# Antibody Fv variants against a Rhizobiaceae acylphosphatase

The starting design is an antibody Fv modelled against an acylphosphatase from Rhizobiaceae, with its heavy chain mainly on the target's strands and its light chain against a neighbouring helix. All structures and binding outcomes here come from computation, not measurement.

Target sequence: MTAKADQMTVGFTFSGRLEPQGFVAFAEHRAARLSLGLTIASCDRDRCRLTLSGPEALIDAFEMAVSLGPYDSIVLDVSRFQTDEDLPAKAAS

Starting design: VH: QITLKESGPTLVKPTQTLTLTCTVSGFSLTNRAVHWIRQPPGKALEWLGVIDVEDIKDYNAAFMSRLTITKDNSKNQVVLTMNNMDPVDTATYYCARNGVTVAGLDYWGQGTLVTVSS VL: DIQMTQSPSSLSASVGDRVTITCKASQDILKFVAWYQQKPGKAPKLLIYDASTRATGVPDRFSGSGYGTDFTFTISSLQPEDIATYFCQQILSDEYTFGQGTKLEIK

Co-folded model of the target and the binder:
């Protein structure tokens, strides 16, 4: 059970030359290993928009790992956006 | 309170251009993509296209030659334009918001029926 | 593009029955499927996203499962208010395709 201190929800846009299935699988796997909540809002060959919830240090680790990209995707830019919504509770699924 | 509402003509003649406006409230078009979906009477939902926060558009390949989606963030409006209407285009047209913390289309307008006939 | 094949196209069941609807994607979409309920004369309502996650306020009798290409939507005990048409949608990428729908009726 993750401590509630310093929980945040952050949006990301990853842009570049993406392979959507592989990129999303990589992002899902990384979020799971970091115990982060992840929602994919959209993903195509040019960009992937997602939101991530959890401790800031682990969100930063996720950003760094996914910015290097899986071997079949090239990430050229990463930006953050704020959202006024929290991710649904993990127990909901 | 999040709402979307479709407005525009309910009757269009064949070959005319349809213009529908989706007016949104309770969220900003700078923060959410908006999709257009249609549904012929008694039939399946049919995705038409999307415009994202940065005005990047994507269209259903079957309609892309005659479909345009634009928006005005300051007016909270997303506009669908569909050229060369045909009676088979008779349908209820919906706009819907893309979620960011909830995937999928989390809020929908009530829909507007557009009839294409002589 | 990614096609979604939904079955059955119609289904008749009694109150209290367990109802199962399936969707098959033409390509691997991982977990990225959504399920919608559309009551007569109304707009669709999101019930399930990411294959198994209930949207807020959706009753526990609605559930989903699957990964890859084969997805299942289940109503564990059918209620009278569940009469509707149900749609799956792939939400991974490109064209965000809907299944053709399943019309659910009471016997």
């Amino acid at each position: 059970m993750t401590a509630k201190a310093d929980q945040m929800t952050v949006g990301f846009t990853f842009s570049g030359r993406l392979e959507p299935q592989g990129f999303v699988a990589f992002a899902e796997h990384r979020a799971a290993r970091l115990s982060l909540g992840l929602t994919i809002a959209s993903c195509d060959r040019d960009r992937c928009r997602l939101t991530l919830s959890g401790p800031e240090a682990l969100i930063d680790a996720f950003e760094m790992a996914v910015s290097l990209g899986p071997y079949d995707s090239i990430v050229l830019d990463v930006s953050r956006f704020q959202t006024d919504e929290d991710l649904p509770a993990k127990a909901a699924s | 309170q999040i709402t979307l509402k479709e407005s525009g003509p309910t009757l269009v003649k064949p070959t005319q251009t349809l213009t529908l406006t989706c007016t949104v409230s309770g969220f900003s078009l700078t923060n959410r993509a908006v999709h257009w979906i249609r549904q012929p009477p008694g039939k399946a939902l049919e995705w038409l296209g999307v415009i994202d926060v940065e005005d990047i558009k994507d269209y259903n390949a079957a309609f892309m030659s005659r479909l345009t989606i634009t928006k005005d963030n300051s007016k909270n409006q997303v506009v669908l334009t569909m050229n060369n209407m045909d009676p088979v285009d008779t349908a209820t047209y919906y706009c819907a918001r893309n979620g960011v913390t909830v995937a999928g289309l989390d809020y929908w307008g009530q829909g507007t029926l557009v009839t294409v006939s002589s | 593009d990614i096609q979604m094949t939904q079955s059955p196209s119609s289904l008749s069941a009694s109150v209290g029955d367990r109802v199962t609807i399936t969707c098959k994607a033409s390509q691997d979409i991982l977990k990225f499927v959504a399920w919608y309920q559309q009551k007569p004369g109304k707009a669709p309502k999101l019930l399930i996203y990411d294959a198994s996650t209930r949207a807020t306020g959706v009753p526990d009798r609605f559930s989903g499962s699957g990964y890859g290409t084969d997805f299942t939507f289940t109503i564990s005990s059918l209620q009278p208010e569940d009469i509707a048409t149900y749609f799956c949608q792939q939400i991974l990428s490109d064209e965000y395709t809907f299944g053709q729908g399943t019309k659910l009726e009471i016997k």

Binder residues carry the prefix H: (heavy) or L: (light), and target residues have none. Numbering is sequential along each chain.

In CDR-H2, H:Val53 rests against Arg49 and H:Glu54 forms a salt bridge with Arg47. In CDR-H3, H:Asn98 hydrogen-bonds to the Ala41 backbone, while H:Val100 and H:Thr101 lie against Thr51. L:Leu30, L:Phe32 and L:Leu92 gather around Val24, flanked by salt bridges from L:Lys31 to Glu28 and from L:Asp94 to Arg45. Each candidate is compared with the parent sequence, the best design up to that point.

## 1. Candidate H:V102T

The predicted verdict on H:V102T is a large loss. H:Val102 in CDR-H3 only grazes Thr39, and the variant cannot be placed reliably. Threonine swaps a methyl for a hydroxyl, so the site may prefer a nonpolar group, although so faint a contact does not explain the drop.

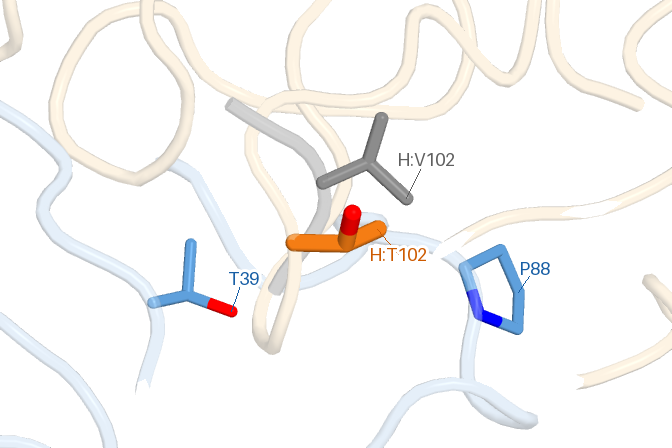
H:V102T near Thr39 and Pro88, with the old side chain gray, the new one orange and target residues blue. These views use one predicted model apiece and draw its polar contacts as dashes; only those that persist from model to model count as bonds in the text.

## 2. Candidate H:V53A

Variant H:V53A brings a steep fall in predicted affinity. The valine lies against Arg49 on a target strand, whereas the alanine variant has no dependable pose. A lone methyl is probably too small to cover the arginine's aliphatic stem.

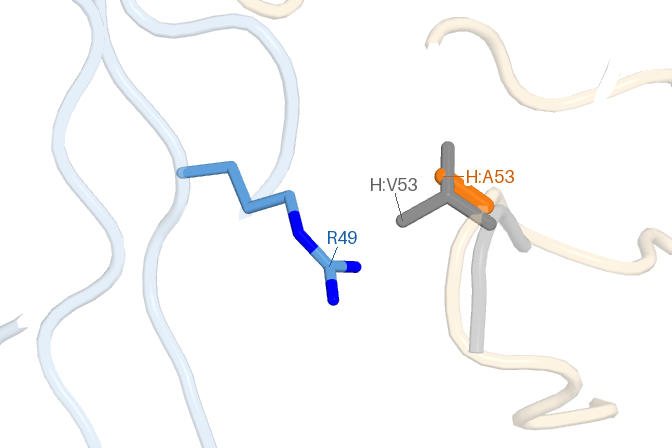
H:V53A beside Arg49, with the variant laid onto the earlier design's pose.

## 3. Candidate L:S93D

Against the target, L:S93D is predicted to perform worse than the parent sequence. L:Ser93 in CDR-L3 brushes Pro20 and Cys43, and with aspartate the binding position becomes uncertain. Repulsion from nearby Asp44 is one possible cause.

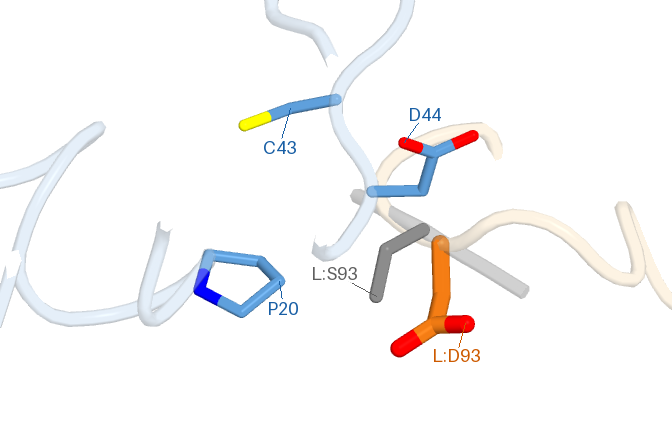
L:S93D with Pro20, Cys43 and Asp44.

## 4. Candidate L:S93A

For L:S93A, the computed verdict is a loss. The serine's light contact with Pro20 and Cys43 again gives way to an uncertain pose. Alanine adds no charge, so removal of the hydroxyl is a plausible cause common to both mutations.

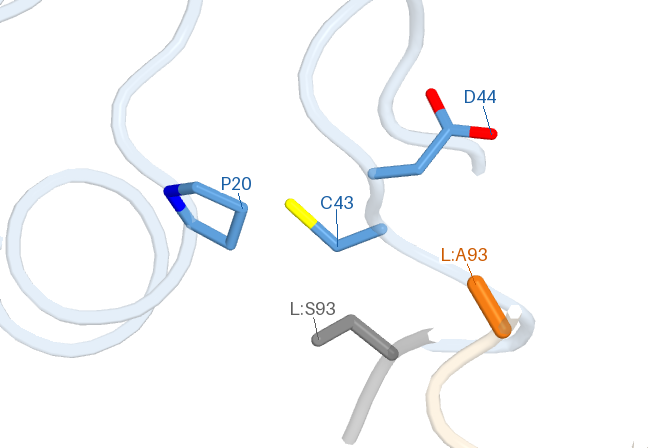
L:S93A with Pro20, Cys43 and Asp44.

## 5. Candidate H:T101W

Variant H:T101W lowers predicted affinity. The CDR-H3 threonine fits against Thr51 and Thr83, and no trustworthy pose emerges with tryptophan. The indole may be too bulky for this space between strand and loop.

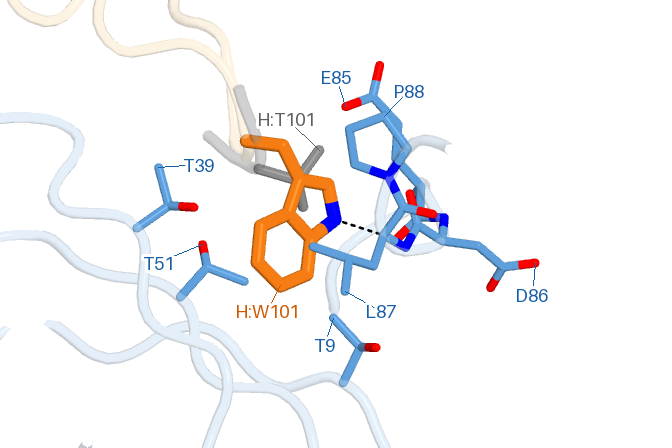
H:T101W among Thr9, Thr39, Thr51 and the stretch from Glu85 to Pro88.

## 6. Candidate H:D52T

The H:D52T variant is predicted to perform far worse than the parent sequence. H:Asp52 in CDR-H2 makes only marginal contact with Arg47, and the variant's placement is unresolved. Threonine may suffer because it gives up a negative charge near two arginines while adding little packing surface.

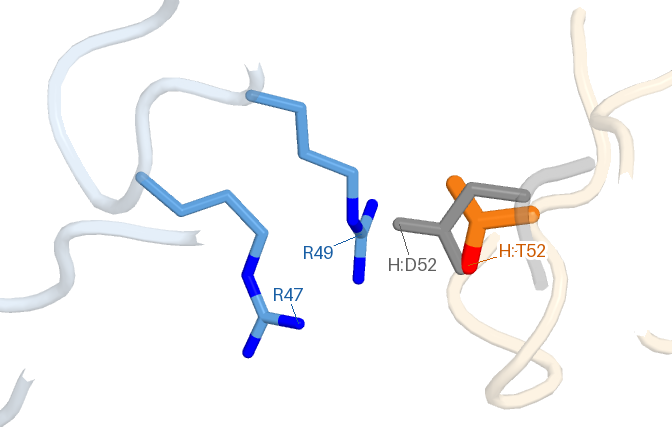
H:D52T near Arg47 and Arg49, with the variant laid onto the earlier design's pose.

## 7. Candidate H:E54D

The predicted verdict on H:E54D is a gain. Glutamate both leans on Arg47 and pairs with its charge, while aspartate keeps only the salt bridge. Being one methylene shorter, it may hold that pairing at a lower cost in flexibility. The mutation is carried forward.

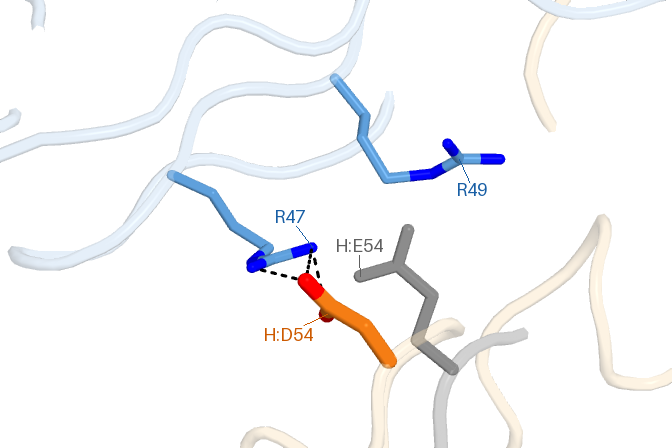
H:E54D with Arg47 and Arg49.

## 8. Candidate H:D52W

Variant H:D52W produces a large rise in predicted affinity. In the updated parent sequence, H:Asp52 lies against Arg47 and forms a salt bridge with Arg49. Tryptophan instead covers Ser42 and Arg49, and the pose shifts.

H:Val53 moves from Arg49 to Phe81, and H:Asn31 settles against Phe81 and Thr83. Backbone hydrogen bonds linking H:Ser28 to Glu85 and H:Asn31 to Arg49 disappear. The broad indole and the new packing around it appear to outweigh the lost polar contacts. The parent sequence now carries H:D52W + H:E54D.

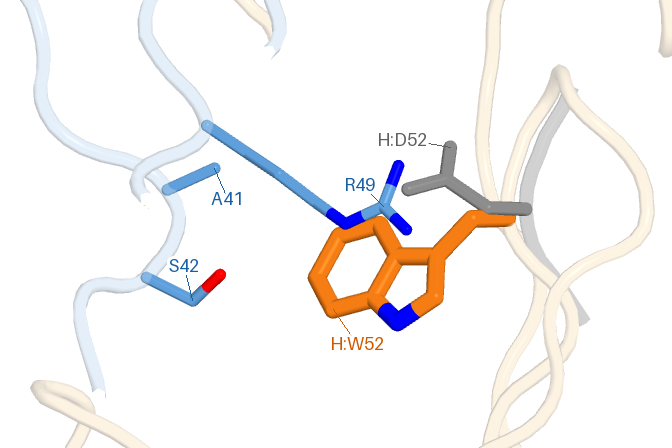
H:D52W with Ala41, Ser42 and Arg49, with the old binder laid onto the new pose.

## 9. Candidate L:L30E

Against the target, L:L30E is expected to perform far worse than the parent sequence. The CDR-L1 leucine sits on Gln21 and Val24 of the helix. Glutamate loses that packing and brings a negative charge close to Glu28, probably adding repulsion to the loss of hydrophobic contact.

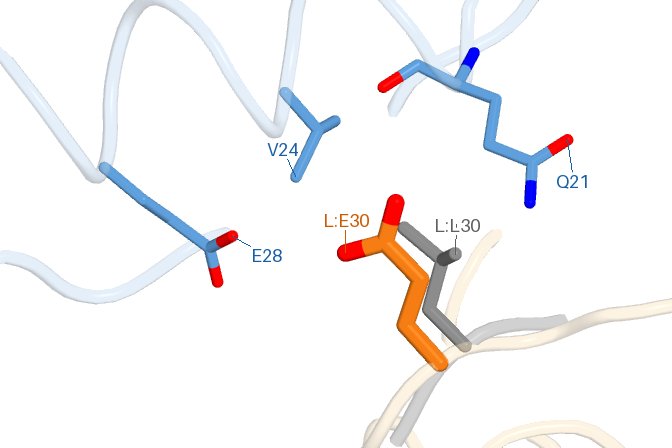
L:L30E with Gln21, Val24 and Glu28.

## 10. Candidate H:G99H

For H:G99H, the modelled verdict is a large loss. H:Gly99 in CDR-H3 just reaches Asp86, whereas histidine finds no stable partner. The pose shifts and H:Asn31 leaves Phe81, suggesting that the loop needs glycine's small size or backbone freedom.

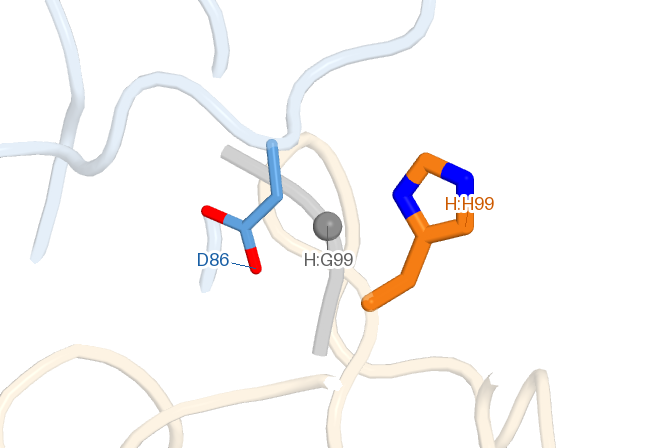
H:G99H near Asp86.

## 11. Candidate H:V100P

Variant H:V100P reduces predicted affinity. The valine makes backbone hydrogen bonds with Thr39, Thr51 and Asp86 and nestles against Thr51 and Thr83. Proline retains only the bond to Thr51, plausibly because its ring removes the amide hydrogen and constrains CDR-H3. H:Asn31 also loses Phe81. New contacts from H:Ile2 to Asp86 and between the H:Gly26 and Leu87 backbones evidently do not compensate.

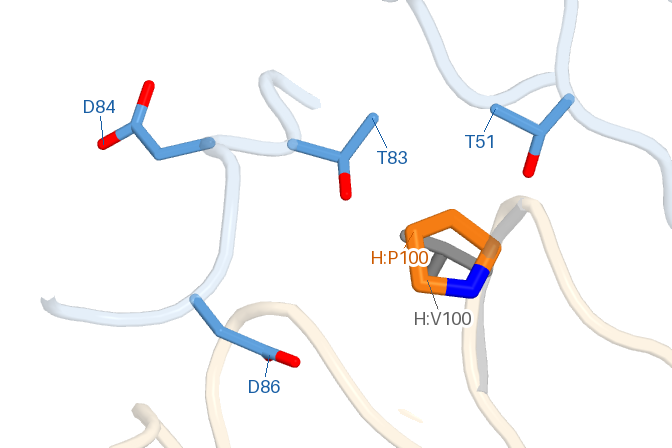
H:V100P with Thr51, Thr83, Asp84 and Asp86.

## 12. Candidate H:W52Y

The H:W52Y variant is predicted to fare far worse than the parent sequence. Tyrosine still meets Arg49 but lacks tryptophan's contact with Ser42. An aromatic ring alone seems insufficient, and the wider indole may be needed to span both residues.

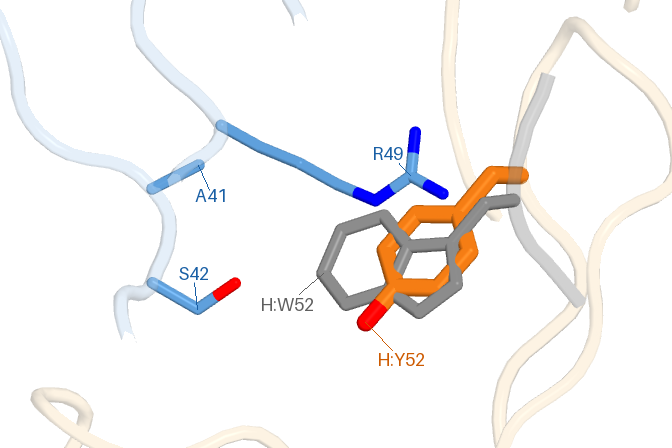
H:W52Y with Ala41, Ser42 and Arg49.

## 13. Candidate H:D106N

The computed verdict on H:D106N is a loss. H:Asp106 lies near the like charge of Asp86, and asparagine removes that apparent conflict. However, it makes no lasting target contact, and H:Val100 slips off Thr83. The aspartate may help shape CDR-H3, though these contacts do not establish it.

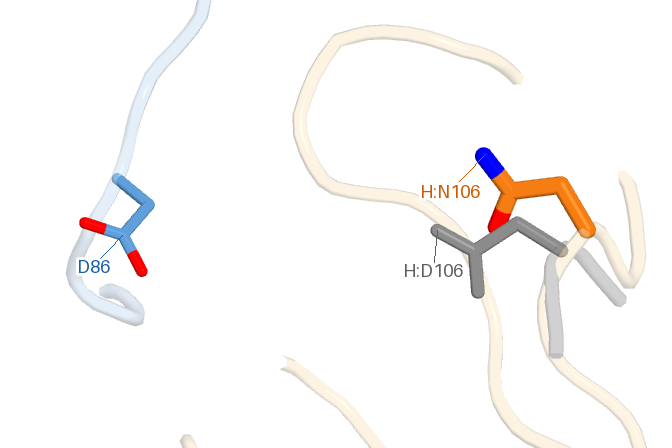
H:D106N near Asp86.

## 14. Candidate L:D94S

Variant L:D94S raises predicted affinity. L:Asp94 in CDR-L3, paired with Arg45 in the starting design, sits near the negative Asp44 in the current parent sequence. Serine forms hydrogen bonds with Asp44, including a backbone bond. Replacing repulsion with hydrogen bonding probably explains the gain, even though H:Asp58 now approaches the same target acid. The mutation is carried forward.

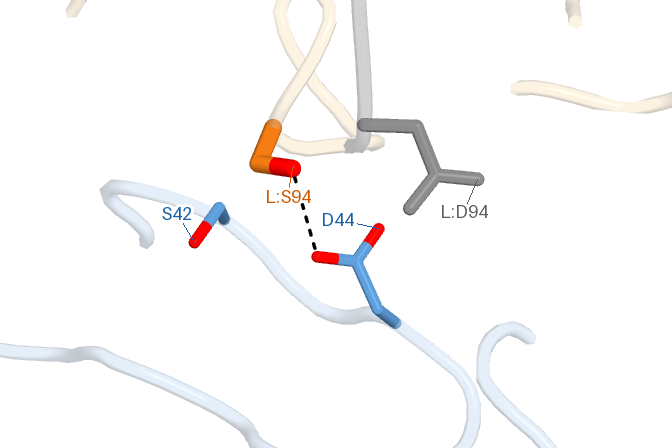
L:D94S with Ser42 and Asp44.

## 15. Candidate L:S93T

Against the target, L:S93T is predicted to perform on par with the parent sequence. Both residues skim Ser42, Cys43 and Asp44, and added packing of H:Trp52 on Ala41 and L:Leu92 on Gln21 brings no clear benefit. The result fits a preference for a small hydroxyl side chain, although aspartate and alanine were tried in an earlier background. Serine stays.

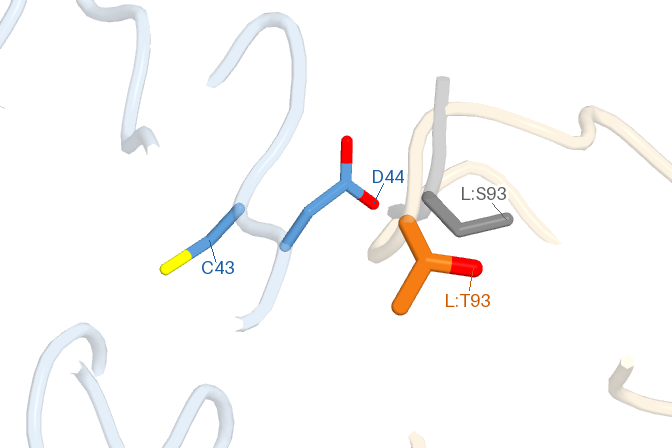
L:S93T with Cys43 and Asp44.

## The final design

The best design is H:D52W + H:E54D + L:D94S. It is predicted to bind far better than the start, and its interface is modelled with confidence.

Final sequence: VH: QITLKESGPTLVKPTQTLTLTCTVSGFSLTNRAVHWIRQPPGKALEWLGVIWVDDIKDYNAAFMSRLTITKDNSKNQVVLTMNNMDPVDTATYYCARNGVTVAGLDYWGQGTLVTVSS VL: DIQMTQSPSSLSASVGDRVTITCKASQDILKFVAWYQQKPGKAPKLLIYDASTRATGVPDRFSGSGYGTDFTFTISSLQPEDIATYFCQQILSSEYTFGQGTKLEIK

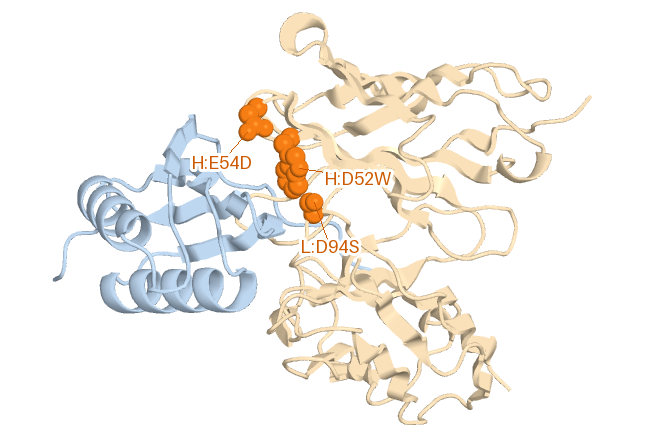
The final complex, with the target pale blue, the binder pale orange and side chains that differ from the start as orange spheres.

## What this target wants from a binder

On the strands, the predictions favor broad packing beside a short acid. Tryptophan at H:52 spans Ser42 and Arg49, valine at H:53 meets Phe81, and aspartate at H:54 pairs with Arg49 in the final pose. Threonine or tyrosine at H:52 and alanine at H:53 are disfavored.

Around Thr39, Thr51 and Asp86, the models favor a CDR-H3 that bonds through the backbone of H:Val100, H:Thr101 and H:Val102, with glycine kept at H:99 and aspartate at H:106. Bulk at H:99 or H:101, proline at H:100, threonine at H:102 and asparagine at H:106 all lower predicted affinity. H:Arg32 and H:Arg97 form salt bridges with Asp86, though no candidate tests them.

On the light chain, the predictions favor a hydrophobic leucine at L:30 against Val24, serine or threonine at L:93, and serine at L:94 to hydrogen-bond with Asp44. Acidic side chains at these positions, close to Glu28 or Asp44, are expected to weaken binding and are best avoided.